Side-chain replacements in a nanobody directed at an Apea-like HEPN domain

The binder covered a largely helical surface, bordered by loops, on an Apea-like HEPN domain-containing protein from Cyanobacteriota. Aliphatic side chains lay there among acidic, basic and amide groups. All structures and changes in binding came from computation, and none from experiment.

Target sequence: MFLVQDSSLSRENRIKQFLTEEPSLSALLSVIHFEWTLRRAIIAIGTSPNVLVRAKLKNCHGLDKYKDVWKDEVFPNVQLRLPEVVQNWDGLGRAFRLRHRLVHGATSCEPGYARERVDWAIDAANDVRAICIDKNINLDARLPVRRNAKS

Starting nanobody (VHH, 125 residues): DVQLVESGGGSVQAGGSLRLSCAASGKIDSLRVMGWFRQAPGKEREGVAAGLVIFGRTYYADSVKGRFTVSLDNAENTVYLQMNSLKPEDTALYYCAAVKRVGFDLFDPDGVDYWGQGTQVTVSS

Predicted starting complex, target first:
Amino acid sequence: MFLVQDSSLSRENRIKQFLTEEPSLSALLSVIHFEWTLRRAIIAIGTSPNVLVRAKLKNCHGLDKYKDVWKDEVFPNVQLRLPEVVQNWDGLGRAFRLRHRLVHGATSCEPGYARERVDWAIDAANDVRAICIDKNINLDARLPVRRNAKS
Amino acid sequence: DVQLVESGGGSVQAGGSLRLSCAASGKIDSLRVMGWFRQAPGKEREGVAAGLVIFGRTYYADSVKGRFTVSLDNAENTVYLQMNSLKPEDTALYYCAAVKRVGFDLFDPDGVDYWGQGTQVTVSS
């Protein structure tokens, strides 16, 4: 629930505030923020009823699984794959790998190194928000009403 | 590191039309939204129209919907505002705005990263 009640932009500003004194925390939070943004976008745009979309997301770990769920649920509605939406897909991947290293044993990272990856994760979340706005979806409000299954 | 330069303002009779232009230069690859705000004397700056750079979708304040059209020319890095059926209430200083990080309130001036200098539009009755 940390940062969940903030607007997307306020949350990103708070994440960036950690870069100088707590670069590892900033890096961890930036990837969590991206995942939260992405999961909510998939639920909101997805073609299946929300309960089924949430079930697919329950076992998502890492960008490969997110690409698969996006292709199944979101691609039919936006005609763009997730790596086409995220303008710097490689940078996002590097942000995910830094989060992984920090969780599994790295004690800290250099602030400039962290800044690049934080910026890439924030940029990726921004790209996902742009798709949501294109579909008249506001992720800072409550999720939209339940969708019926398409015929 | 982004500059926005407006042009096209002027004076016109009620019912007339004007076309505003805003050219963007510098590190423009990071921009996601371009649009227009306006500020009448003694009033707060308010959003008028906005366009998503990548997807082309446009948004309008209720007061201008149907009369104003925003468009983006990505090849020229320019946003336009076609203003038709102008009213005296449209008299204001019009600002070009550009946004790097997209919030869900496109007309929140606090979400704007870059502003132009403004161009005056005056509509006489």

Residues are numbered sequentially along each chain, without an antibody numbering scheme. Initially, the binder's CDR1 met target Q87 and D127, its CDR2 lay over L80 and A130 to D134, and its CDR3 stretched from L9 and E12 to D140. A script chose each round's replacements and applied them to the working design, the best one so far.

1. R101->L/V102->S/F104->L, all in CDR3, was predicted to weaken binding greatly. Binder R101 had formed a salt bridge with target E12, V102 had lain against target N126 and I133, and F104 had covered the stretch from I137 to D140. The variant could not be placed reliably, and the loss could not be assigned to any one replacement.

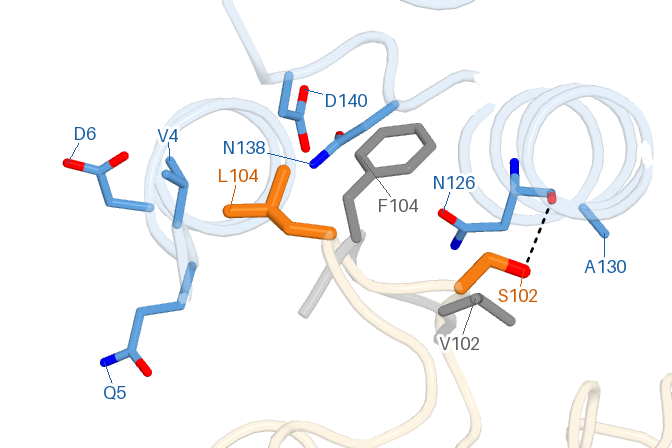
F104->L and V102->S near target N126, A130, N138 and D140, with old side chains gray, new ones orange and target residues blue. Here and below, any dashes link polar atoms that lie close in one sampled model; the discussion ignores those that don't recur across predictions.

2. I28->T/D29->Y/R32->N, in CDR1, came out far ahead in the prediction and became the working design. Binder Y29 rested against target W120, whereas the aspartate had found no steady partner. Binder N32 exchanged the arginine's salt bridge to target D127 for a hydrogen bond, kept the bond to Q87 and touched A130. Position 28 stayed out of steady contact. The pose also shifted, so the gain belonged to the set as a whole.

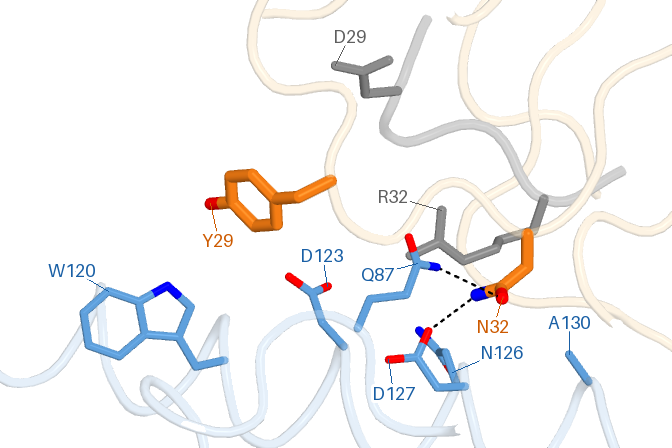
R32->N and D29->Y with target Q87, W120, D127 and A130.

3. R101->L was expected to hurt badly. In the shifted pose, the binder's arginine had bridged to target E12 and D140 and hydrogen-bonded to S8. Leucine can do neither, which probably explained why no dependable pose emerged.

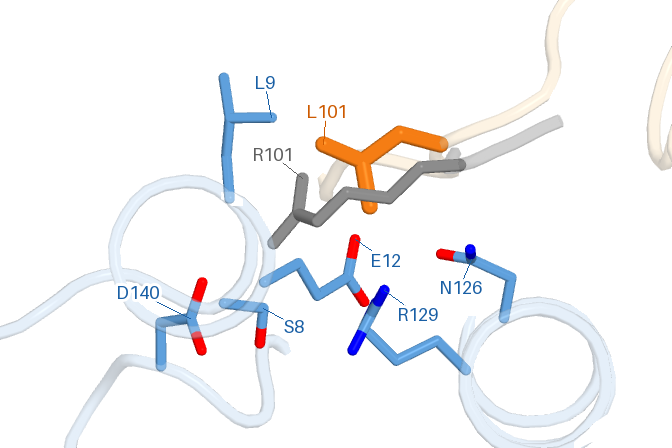
R101->L with target S8, L9, E12, R129 and D140.

4. V99->F/F104->L/F107->L, in CDR3, ranked lower in the prediction. Binder positions 99 and 107 had no steady target contact before or after. The smaller L104 still reached target N138 but lost N136. Reduced coverage of that loop may have mattered, although effects of the other replacements on CDR3 shape could not be excluded.

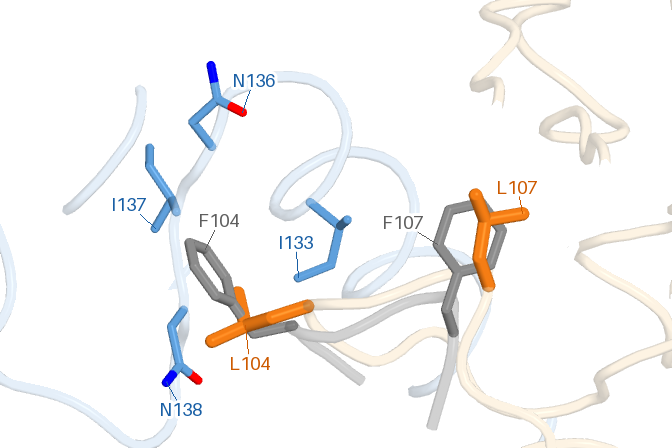
F104->L and F107->L with target I133, N136, I137 and N138.

5. Y29->D had a strongly negative predicted effect. Restoring the binder's original aspartate removed the ring that had lain against target W120, and the complex could no longer be modelled with confidence. This isolated the tyrosine as important in the working design, plausibly because its broad face suited the tryptophan, whereas a carboxylate was ill suited to a surface carrying D123.

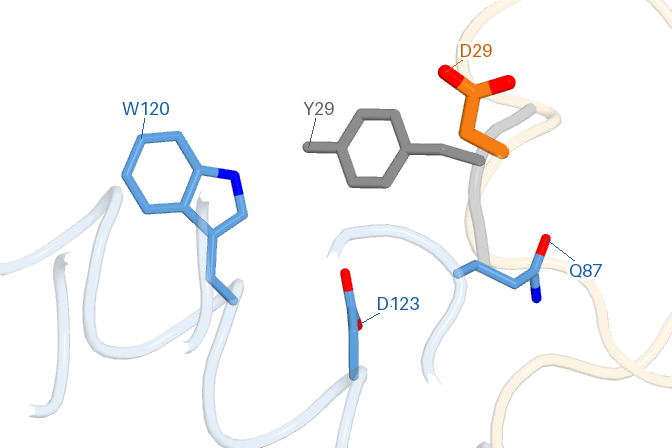
Y29->D with target Q87, W120 and D123.

6. R57->P, in CDR2, fell far behind in the prediction. The binder's arginine had paired with target D134, and the proline variant had no reliable placement. Proline both removes the charge and constrains the backbone, and either could have been responsible.

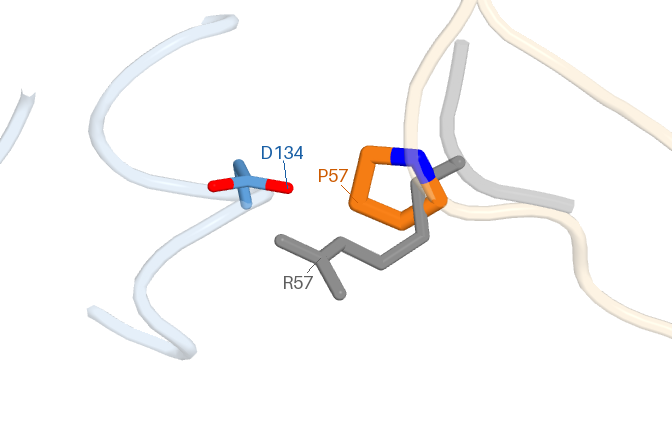
R57->P near target D134, with the variant laid onto the earlier design's pose.

7. R101->N was predicted to weaken binding sharply. The binder's asparagine only grazed target L9, E12, I122 and N126, and the salt bridges to E12 and D140 disappeared. New backbone hydrogen bonds from binder V102 to target N126 and R129 did not compensate. Polarity without the arginine's reach and charge appeared insufficient.

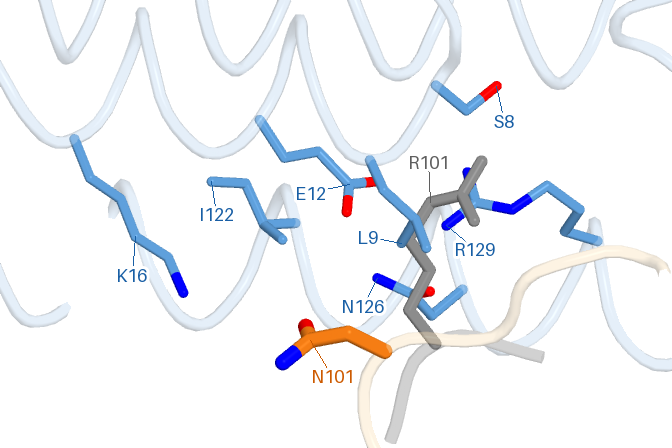
R101->N with target S8, L9, E12, N126 and R129.

8. G103->T, in CDR3, was expected to help and was carried forward. Like the glycine, the threonine merely brushed target I133, so its own contacts did not explain the gain. Elsewhere, binder F104 gained contact with target I137 and binder S30 bonded to target D127, while binder L31 lost its backbone bond to Q87. Threonine may have steadied the loop.

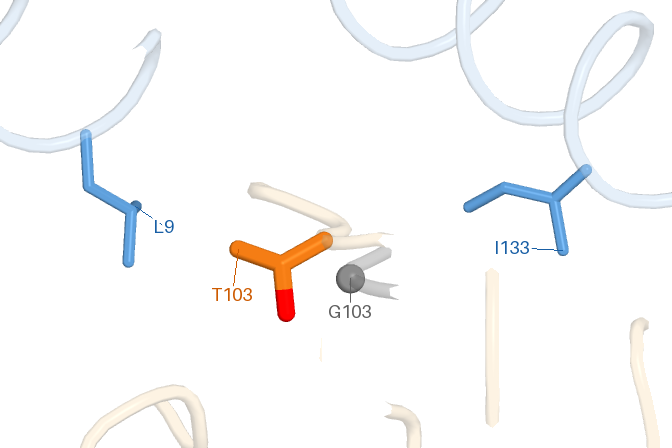
G103->T with target L9 and I133.

9. R101->L, now on the threonine-bearing design, ranked far lower in the prediction. Here the binder's arginine had bridged to target E12 and hydrogen-bonded to N13, despite the like charge of nearby K16. Leucine again left the pose uncertain. The E12 pairing, present in each arrangement of this arginine, seemed the likeliest thing missing.

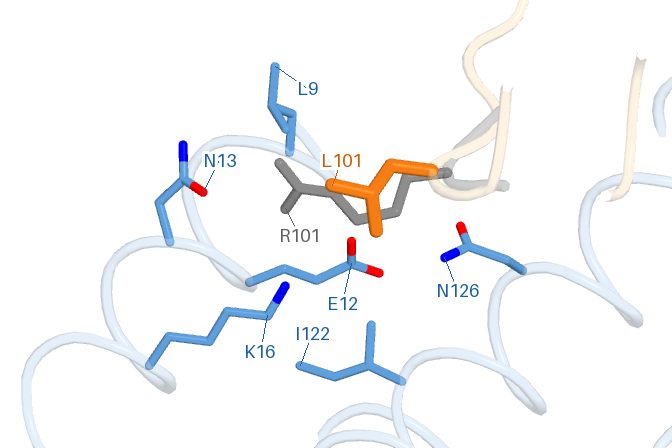
R101->L with target L9, E12, N13 and K16.

10. S30->R/N32->I/T103->F had a large negative predicted effect. Binder R30 formed salt bridges with target D123 and D127, and binder F103 reached target L9. However, I32 made only glancing contact where asparagine had sat against target A130, and CDR2 lost its contact from I54 to target L80. The new charge pairs did not guarantee a better interface, though no single replacement could be blamed.

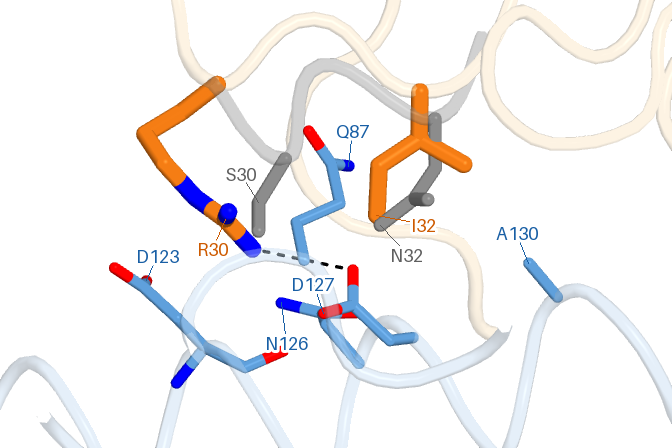
S30->R and N32->I with target Q87, D123, D127 and A130.

11. Y29->N/F55->Y/T103->V was expected to hurt considerably. Binder Y29 had contacted target N88 and hydrogen-bonded to D123, whereas asparagine only skimmed Q87. Binder Y55 preserved the phenylalanine's contacts with target L80, I131 and D134, and V103 remained marginal at I133. Loss of the ring at 29 was the natural suspect, given round 5, but was not isolated.

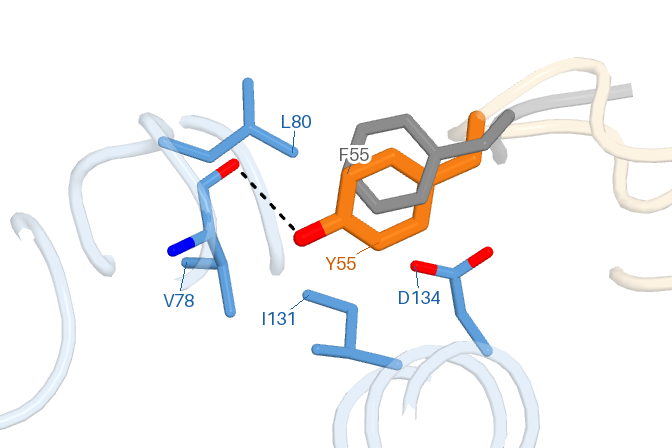
F55->Y with target V78, L80, I131 and D134.

12. I54->K, in CDR2, left predicted binding about unchanged and was not retained. The binder's isoleucine had nestled against target L80 and I131. Lysine instead hydrogen-bonded to the backbone of target E84 and V85 and lay along Q87, suggesting that polar contacts could offset lost hydrophobic ones here.

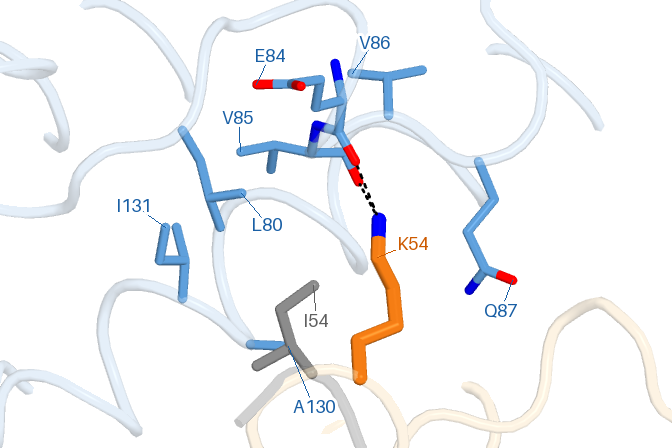
I54->K with target L80, E84, V85, Q87 and I131.

13. R101->I came out far behind in the prediction. The binder lost the side chain that had engaged target E12 and N13, and no trustworthy pose was found. As with leucine, hydrophobic character apparently could not substitute for charge, even beside target L9.

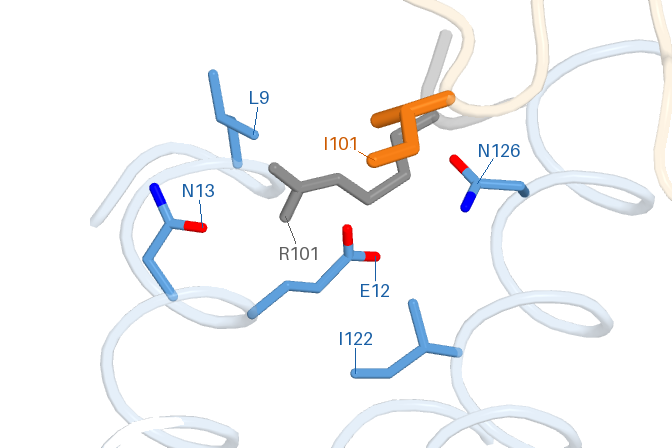
R101->I with target L9, E12, N13 and N126.

14. S30->R/L52->F/R101->E was predicted to weaken binding greatly. Binder E101 paired with target R129 but brought a negative charge close to E12. Binder R30 bridged to target D123, while F52 touched A130 in place of the leucine's partners, I133 and D134. The charge reversal fitted the earlier losses at 101, although the other replacements may have contributed.

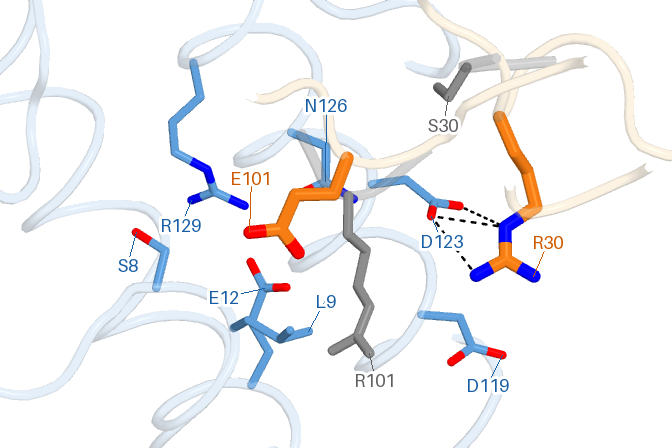
R101->E and S30->R with target E12, D123, N126 and R129.

15. L31->F, in CDR1, ranked about level in the prediction and was not kept. Both binder side chains made only faint contact with target Q87, so the larger ring seemed to have little surface to exploit.

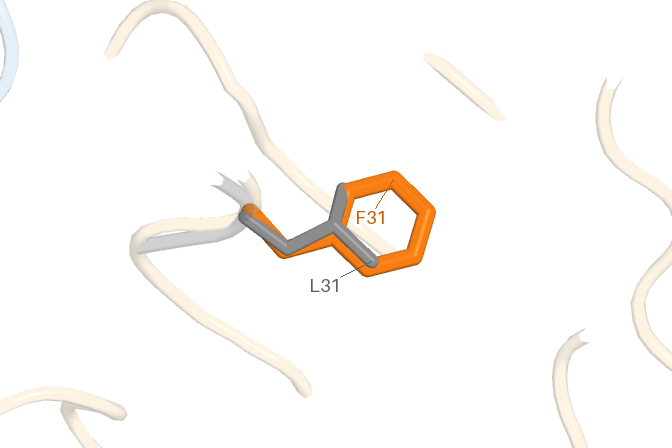
L31->F, with no target residue close enough to be drawn.

16. L31->I was predicted to strengthen binding and was adopted. The backbones of binder I31 and Y29 now hydrogen-bonded to target Q87, and Y29 regained W120, while binder S30 lost its contacts with target Q87, D123 and D127. The benefit was probably indirect, with the β-branched side chain favoring a different CDR1 conformation.

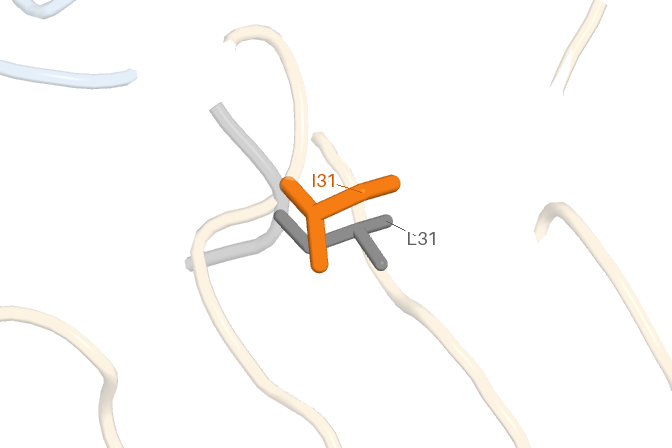
L31->I, with no target residue close enough to be drawn.

The best design combined I28->T/D29->Y/R32->N with G103->T and L31->I. It ranked far above the start in the prediction, and its interface was modelled with confidence.

Final sequence: DVQLVESGGGSVQAGGSLRLSCAASGKTYSINVMGWFRQAPGKEREGVAAGLVIFGRTYYADSVKGRFTVSLDNAENTVYLQMNSLKPEDTALYYCAAVKRVTFDLFDPDGVDYWGQGTQVTVSS

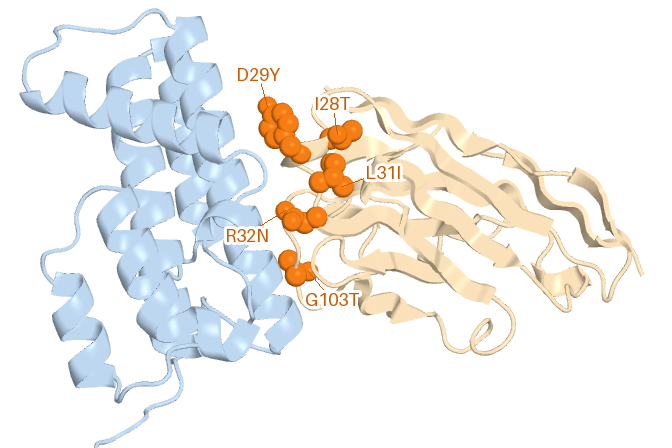
The whole final complex, with the target pale blue, the binder pale orange and side chains differing from the start as orange spheres.

The predictions favored a binder with arginine at 101 to pair with target E12, tyrosine at 29 against target W120, and arginine at 57 opposite target D134. Between them, the best design placed binder N32 within hydrogen-bonding reach of target Q87 and D127, hydrophobic I54 and F55 over target L80 and I131, and V102 and F104 along target I133 and the following loop. These supporting choices were less firmly established, and position 54 tolerated lysine. Isoleucine at binder 31 and threonine at 103 were preferred, probably for loop shape. The predictions argued against neutral or acidic residues at 101, small polar or acidic ones at 29, and proline at 57. Arginine at 30 and leucine at 104 also merited caution, having appeared only in combinations that ranked lower.